# Antibody variants against the Ig-like domain of human adhesion G protein-coupled receptor F5

Target sequence: ANLTITPDPISVSEGQNFSIKCISDVSNYDEVYWNTSAGIKIYQRFYTTRRYLDGAESVLTVKTSTREWNGTYHCIFRYKNSYSIATKDVI

Starting Fv, with heavy chain (HC) and light chain (LC) each numbered sequentially: VH: QVQLVQSGAEVKKPGSSVKVSCKASGYISDDDAISWVRQAPGQGLEYLGYIDPGRGTPNYNEKFKGRVTITADKSTSTAYMELSSLRSEDTAVYYCARYWFVIEEGHYGVVWGQGTMVTVSS VL: DVVMTQSPLSLPVTLGQPASISCRSSQSLVDDNGNNELNWFQQRPGQSPRRLIYKASNRDSGVPDRFSGSGSGTDFTLKISRVEAEDVGVYYCMQNLQLTPTFGQGTKLEIK

Modelled complex:
């Protein structure tokens, strides 16, 4: 599966909301999750995943952001026993 | 087989700064992260923050925000942690650790550097 | 921050006997996929930490099968079925289901 993340790049002021969208060309995923690149799992309440006929998207949304959200994020989709990953930096 | 090699031990005066390096001896992907953890003598482990060397944006433990600066140089596969306004309680062994996503297994691998002793004394 | 509490803090064990270490978190570590985001690390004397267990019960690569992890939610256990001399060291649990990872205080395993 091919994953892309938008928007690119992201720069966010403290106190602002932000969203990043991970787009998959495969709709038959078994699992989707977000981590920091250091392997810290993001709570599912921060993202919503929608399935389409020809793909899927997962949107990570942070309201009233702080600098603790700076860093690099991984979006991960599992299809059967195969994983796909995309990476996005949030400043 | 990536190994992490850290800079040598440092002795520092209170109020000064220290910068510890962490160099990877093998290939590091743009998706990897280097995290920093410290261990005061006889005490447990404490997280400082991380950086993805390919991306360059660090994340910090809020406890240390304002005193810790984490940077990286992608061309040399080296990450750095700088702690300013040193105090005696900052005496610790400082470790870097590399995280990478193992696509075949769906989890993160981790390997640690050898540690760098930083002693803060008058 | 999520507080991780280990017991016991000191664990003298006779060679060849089992050992058990508890870790309790101040919040549930179960994510919405049912995974427990709890790791166990071993630190041998004079060495850097090494991960033994990830996601509460999965052994990391190269970890002997005498090490096992169990538990869910807020209560977790690391077991060593038969303690060997090389198992001496300090064991830490660590949670990674929050913005800042946090560690337990450590359990020092010693041969008596």
């Amino acid at each position: 599966a091919n994953l892309t993340i938008t928007p690119d790049p992201i720069s966010v002021s403290e106190g602002q909301n932000f969203s990043i969208k991970c787009i998959s060309d495969v709709s038959n995923y078994d699992e989707v999750y977000w981590n920091t690149s250091a392997g810290i799992k993001i709570y599912q309440r921060f993202y919503t995943t929608r399935r389409y006929l020809d793909g899927a998207e997962s949107v990570l949304t942070v309201k009233t952001s702080t600098r603790e959200w700076n860093g690099t994020y991984h979006c991960i989709f599992r299809y059967k026993n195969s994983y796909s990953i995309a990476t996005k930096d949030v400043i | 087989q990536v190994q992490l090699v850290q800079s040598g031990a440092e002795v520092k005066k209170p109020g000064s700064s220290v910068k510890v390096s962490c160099k990877a001896s093998g290939y590091i992907s743009d998706d990897d992260a280097i995290s920093w953890v410290r261990q005061a003598p006889g005490q447990g482990l404490e997280y400082l923050g991380y950086i993805d060397p390919g991306r360059g944006t660090p994340n910090y433990n809020e406890k240390f925000k304002g005193r810790v600066t984490i940077t990286a140089d992608k061309s040399t596969s080296t990450a750095y942690m700088e702690l300013s306004s040193l105090r005696s309680e900052d005496t610790a062994v400082y470790y870097c650790a590399r995280y990478w996503f193992v696509i075949e297994e769906g989890h993160y691998g981790v390997v640690w550097g050898q540690g760098t002793m930083v002693t803060v004394s008058s | 921050d999520v507080v991780m509490t280990q017991s016991p803090l000191s664990l003298p064990v006779t060679l060849g006997q089992p050992a058990s270490i508890s870790c309790r978190s101040s919040q549930s570590l179960v994510d919405d996929n049912g995974n427990n985001e709890l790791n166990w690390f071993q630190q041998r004397p004079g060495q850097s930490p090494r991960r033994l267990i990830y996601k509460a019960s999965n052994r990391d690569s190269g970890v002997p099968d005498r090490f096992s992890g169990s538990g869910s939610g807020t209560d977790f256990t690391l077991k060593i079925s038969r303690v060997e001399a090389e198992d001496v060291g300090v064991y830490y649990c660590m949670q990674n289901l929050q913005l800042t990872p946090t560690f337990g205080q450590g359990t020092k395993l010693e041969i008596k």

All structures and binding effects here were predicted by computation, and none was measured.

## 1. LC Q98G

In the starting Fv, our first reference, LC Q98 in CDR-L3 lay against target Y43 and hydrogen-bonded to it. Carrying LC Q98G, the antibody formed a stronger predicted interaction than the reference, and this design took its place. Glycine gave up target Y43 but made a main-chain hydrogen bond to the backbone of target K41. Its flexibility may have helped the loop settle into that pairing.

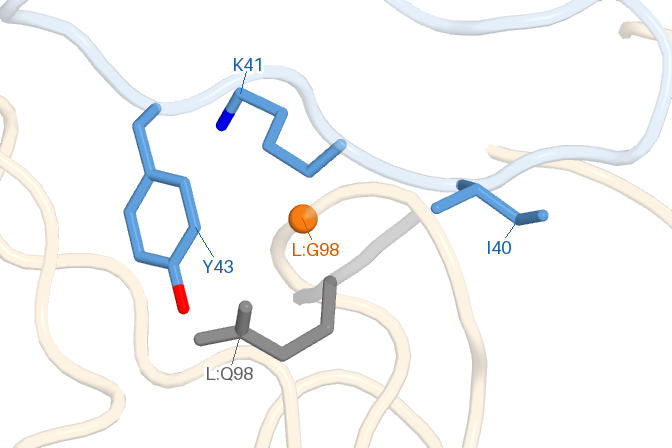
LC Q98G beside target I40, K41 and Y43, with the old side chain in gray, the new residue in orange and the target in blue. In every panel, a dashed line is a polar contact in that particular model; the description keeps to bonds found in a majority of the models.

## 2. LC L99Q

The next residue, LC L99, rested on target E68 and W69. With LC L99Q, binding was expected to stay level with the reference, so leucine remained. Glutamine exchanged that packing for a hydrogen bond to target R67, apparently an even trade.

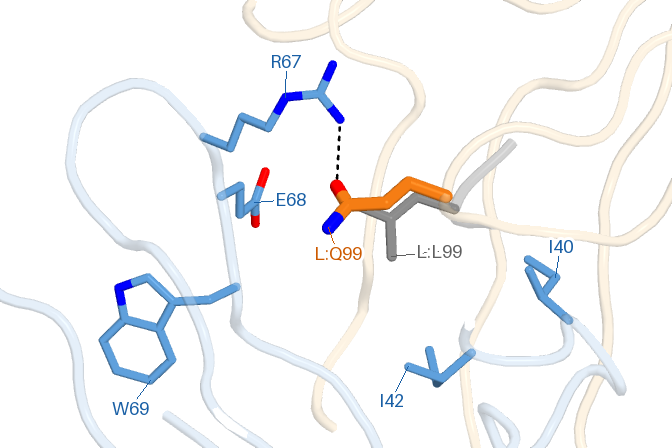
LC L99Q with target I40, I42, R67, E68 and W69.

## 3. HC I103P

HC I103 in CDR-H3 leaned against target Y83. The HC I103P complex was predicted to hold together about as tightly as the reference, and proline was not adopted. It only grazed target Y83, which suggested that this particular contact contributed little.

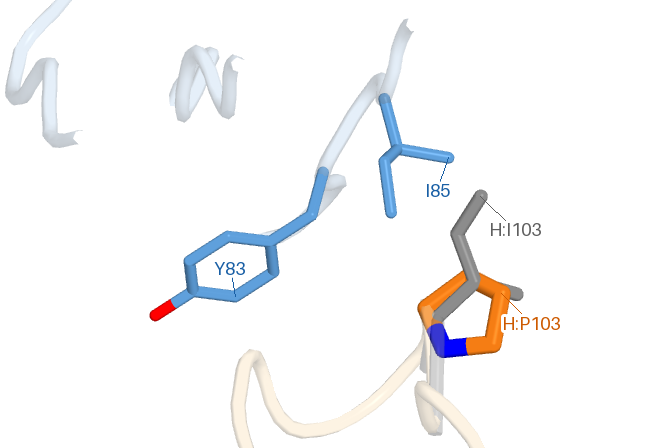
HC I103P near target Y83 and I85.

## 4. HC Y108W + LC D32P + LC L97N

HC Y108 in CDR-H3 nestled among target N35, G39 and H74, hydrogen-bonding to H74 and the T36 backbone. LC D32 touched target Q44, and LC L97 lay on target K41 and Y43. The triple substitution greatly weakened predicted binding and was set aside. The variant could not be placed reliably on the target, so there were no new contacts to read. Tryptophan may have fitted the tyrosine's site poorly, but its effect could not be separated from the other two.

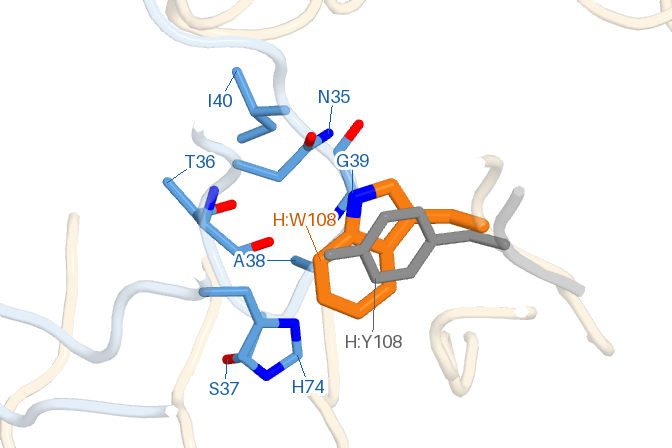
HC Y108W overlaid on the earlier pose, with target N35 through I40 and H74.

## 5. HC Y108H

Here HC Y108 changed alone, at its site between target N35, T36, G39 and H74. When HC Y108H was introduced into the reference, predicted binding declined sharply, and tyrosine stayed. The bound orientation was again uncertain. Histidine is aromatic and polar too, but probably could not reproduce the reach and hydrogen-bond geometry of the phenol.

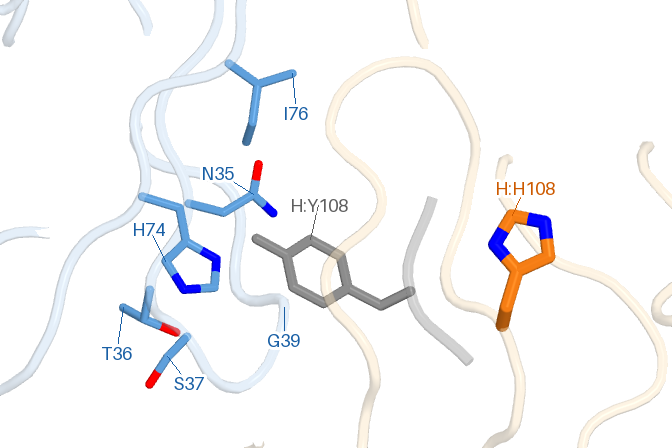
HC Y108H overlaid on the earlier pose, near target N35, T36, G39 and H74.

## 6. HC D52V

HC D52 in CDR-H2 sat against target T72. With the reference as the baseline, HC D52V raised predicted affinity, and it joined LC Q98G in the new reference. Valine kept the same partner. Elsewhere, HC D31 gained packing against target T87 but lost its backbone hydrogen bond to target H74, and HC T57 lost its bond to target D89. Valine plausibly suited the threonine's methyl group while avoiding the cost of stripping water from a carboxylate.

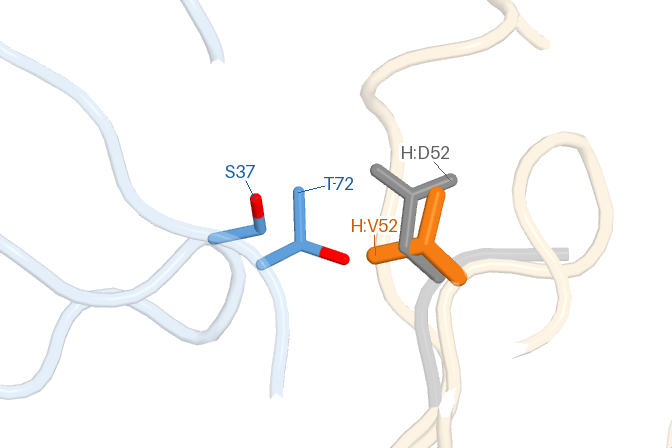
HC D52V beside target S37 and T72.

## 7. HC G106E

HC G106 in CDR-H3 hydrogen-bonded through its backbone to target Y33. Carrying HC G106E, the antibody had a far weaker predicted interaction than the reference, which was retained. No dependable model of the complex emerged. The loop may have needed a conformation that favors glycine, or lacked room for a side chain.

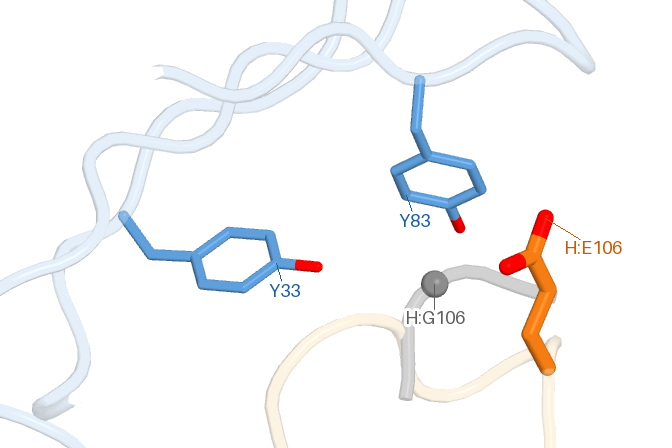
HC G106E overlaid on the earlier pose, with target Y33 and Y83.

## 8. HC A33H + HC I103Y + LC L97W

HC A33 fitted against target S37 and A38, HC I103 now touched target I85, and LC L97 met target K41 and Y43. Once all three were replaced, binding was expected to fall steeply, and the reference stood. With the docking unresolved, contacts could not explain the loss. Each substitution added bulk, so crowding was plausible, though no single position could be blamed.

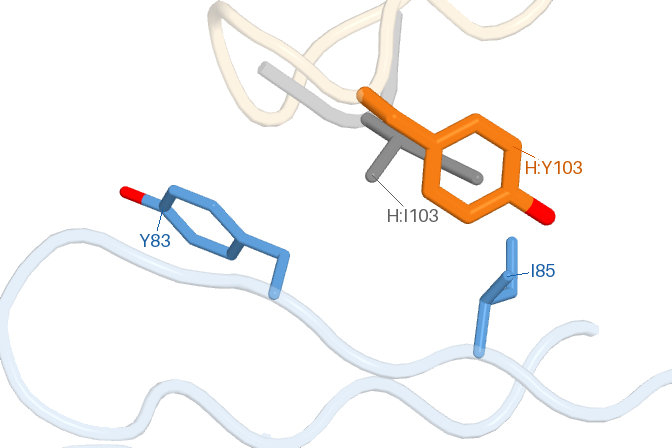
HC I103Y overlaid on the earlier pose, with target Y83 and I85.

## 9. LC L97M + LC G98Q + LC L99F

Along CDR-L3, LC L97 contacted target K41 and Y43, LC G98 paired with the target K41 backbone, and LC L99 lay on target E68 and W69. The triply substituted antibody was predicted to bind more tightly and became the reference.

Methionine and phenylalanine kept the partners of the leucines they replaced. The restored glutamine preserved the backbone pairing, packed against target I42, Y43 and F46, and hydrogen-bonded to the Y43 backbone. The pairing therefore did not require glycine. The new neighbors may have seated glutamine better than in the starting Fv, but the gain belonged to the three substitutions together.

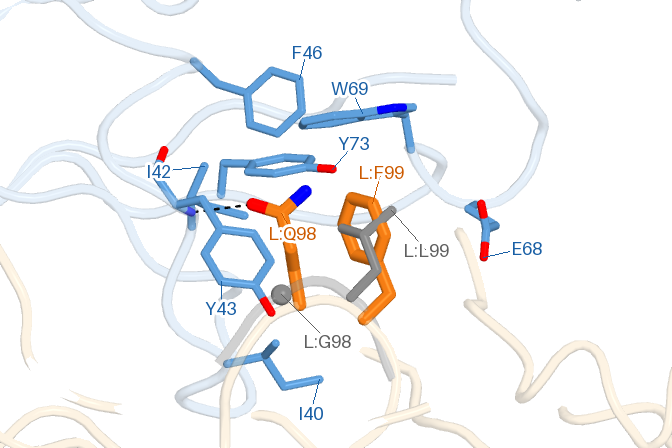
LC G98Q + LC L99F among target I42, Y43, F46, E68 and W69.

## 10. HC G106V

HC G106 still made its backbone hydrogen bond to target Y33. The branched substitution HC G106V greatly weakened modelled binding and was not kept. Valine touched target Y83, but the bond to Y33 disappeared. So did the hydrogen bond from HC D31 to target T87 and the contact between HC Y99 and target A38. With glutamate and valine both faring badly, the likely problem was having a side chain here at all.

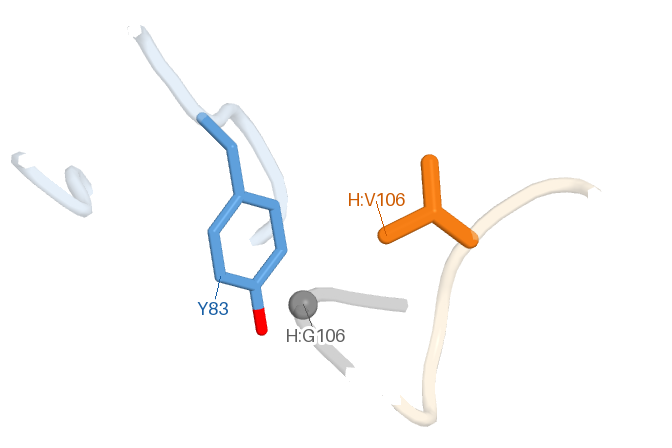
HC G106V beside target Y83, with the old antibody overlaid on the new pose.

## 11. LC N33D + LC N96S + LC Q98G

LC N33 touched target E31, LC N96 hydrogen-bonded to the backbone at target G39 and K41, and LC Q98 engaged target K41, I42, Y43 and F46. When the three substitutions entered the reference, predicted binding dropped heavily, and none was carried forward.

Aspartate put a negative charge beside target E31, serine lost the bond to target G39, and glycine kept only its backbone pairing. LC M97 also came away from target K41. Repulsion and lost contacts probably both contributed, in unknown proportions.

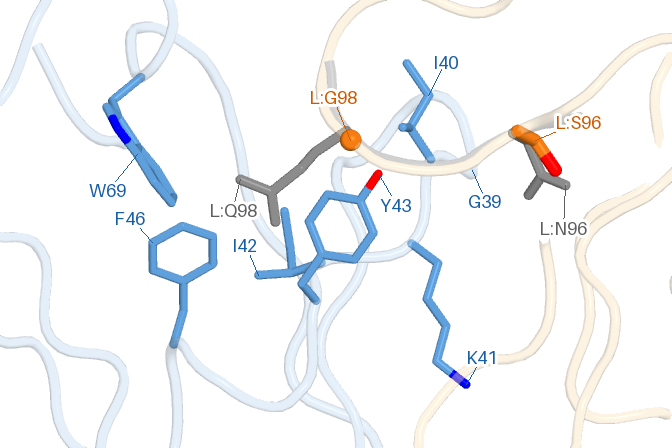
LC N96S + LC Q98G with target G39 through Y43, F46 and W69.

## 12. HC E104W

HC E104 in CDR-H3 only brushed target N81 and Y83. Against the reference, HC E104W kept predicted affinity near baseline, so glutamate remained. Even tryptophan scarcely reached target Y83, suggesting a position too peripheral for size or charge to matter much.

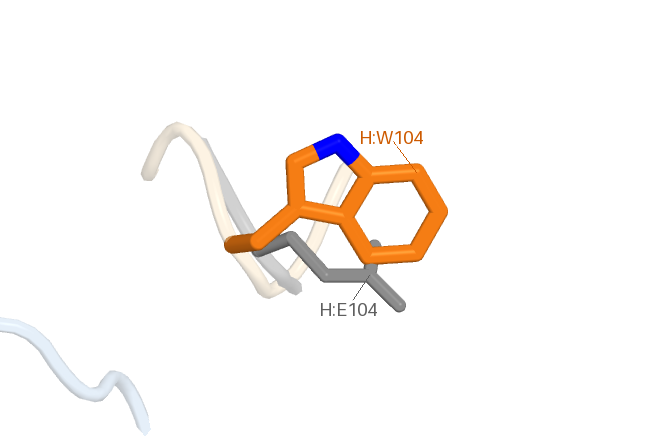
HC E104W, with no target residue close enough to be drawn.

## 13. LC E37Y + LC Q98G + LC F99L

LC E37 formed a salt bridge with target K41, LC Q98 lay against target I42, Y43 and F46, and LC F99 covered target E68 and W69. Carrying these substitutions, the antibody formed a weaker predicted interaction than the reference, which stayed unchanged.

Tyrosine still touched target K41, but that lysine lost its salt bridges to both LC E37 and LC D31. Glycine retained only the backbone pairing, while leucine kept the phenylalanine's partners. The lost charge pairing was a plausible cause, although thinner CDR-L3 packing could also have mattered.

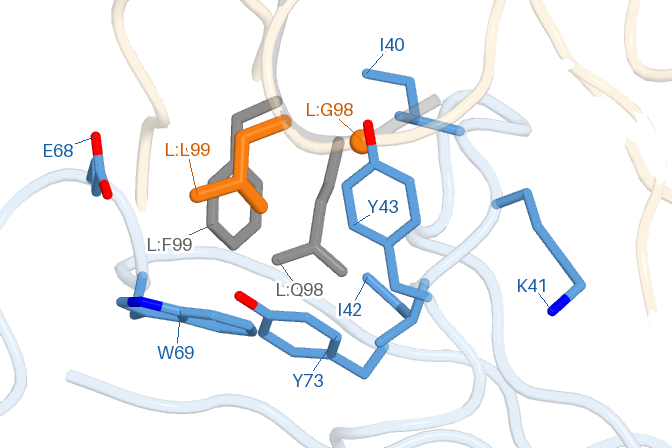
LC Q98G + LC F99L near target K41, I42, Y43, E68 and W69.

## 14. LC D32G

LC D32 in CDR-L1 rested against target Q44. With LC D32G, binding was expected to remain about level with the reference, and aspartate was kept. Glycine hydrogen-bonded to the same glutamine through its backbone, perhaps compensating for the missing side chain.

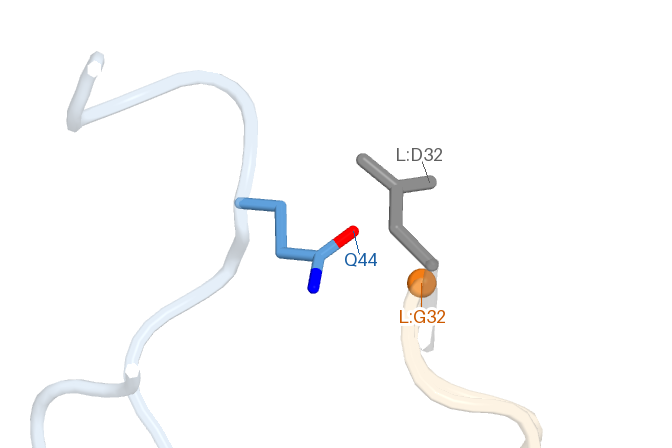
LC D32G beside target Q44.

## 15. HC D31Y + HC F101L + LC P101T

HC D31 hydrogen-bonded to target T87, HC F101 spanned target I76, Y83 and I85, and LC P101 sat on target I40. The variant was predicted to bind far less tightly than the reference and was set aside.

Tyrosine lay on target I85 and T87 without the hydrogen bond, leucine reached only target I85, and threonine hardly met target I40. LC N35 also lost a hydrogen bond to target E31. Poorer coverage of hydrophobic surface was a likely factor, but none of these substitutions was tested alone.

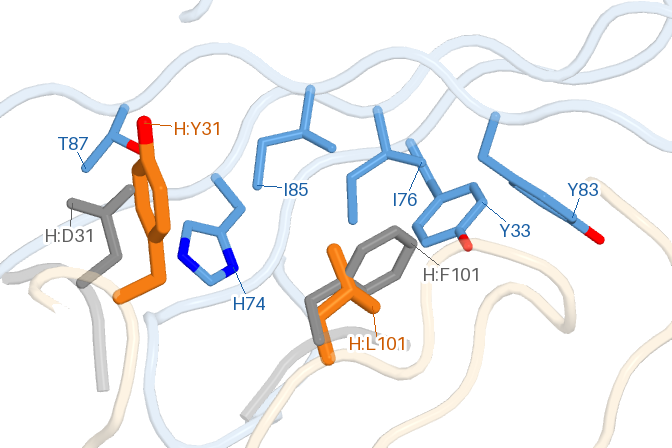
HC D31Y + HC F101L with target H74, I76, Y83, I85 and T87.

## What the target wants from a binder

Design 9 was the best overall, with far stronger predicted binding than the starting Fv. It differed by HC D52V + LC L97M + LC L99F, since LC position 98 had returned to glutamine.

Its sequence: VH: QVQLVQSGAEVKKPGSSVKVSCKASGYISDDDAISWVRQAPGQGLEYLGYIVPGRGTPNYNEKFKGRVTITADKSTSTAYMELSSLRSEDTAVYYCARYWFVIEEGHYGVVWGQGTMVTVSS VL: DVVMTQSPLSLPVTLGQPASISCRSSQSLVDDNGNNELNWFQQRPGQSPRRLIYKASNRDSGVPDRFSGSGSGTDFTLKISRVEAEDVGVYYCMQNMQFTPTFGQGTKLEIK

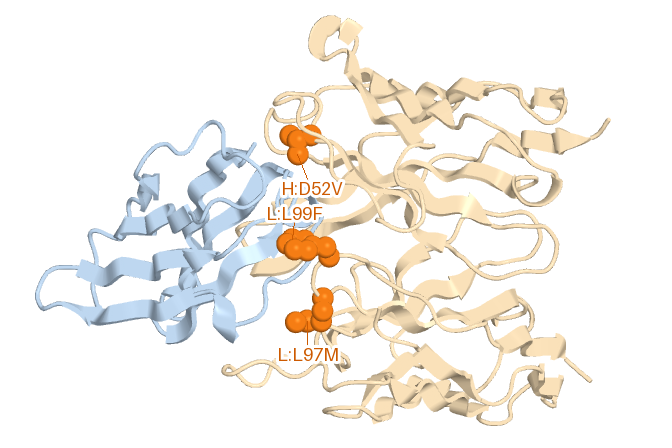
The whole final complex, with the target in pale blue, the antibody in pale orange and the side chains that differ from the start as orange spheres.

On the heavy chain, the predictions most clearly favored keeping HC Y108, which packed and hydrogen-bonded around target N35, T36 and H74, and HC G106, whose backbone met target Y33. They preferred the small hydrophobic HC V52 to aspartate against target T72. Support for a compact HC A33 beside target S37 and A38, and an aromatic HC F101 across target I76, Y83 and I85, came only from contacts and combined substitutions.

On the light chain, combined substitutions favored LC M97, Q98 and F99 as a set, joining backbone pairing at target K41 with packing around target Y43 and W69. They were also consistent with keeping acidic LC D31 and E37 around target K41, and the LC N96 amide at the target G39 backbone.

HC positions 103 and 104 and LC position 32 tolerated the single substitutions tried. The predictions argued against adding a side chain at HC G106 or replacing the phenol of HC Y108 and, more tentatively, against placing an acid beside target E31 or removing the salt bridges to target K41.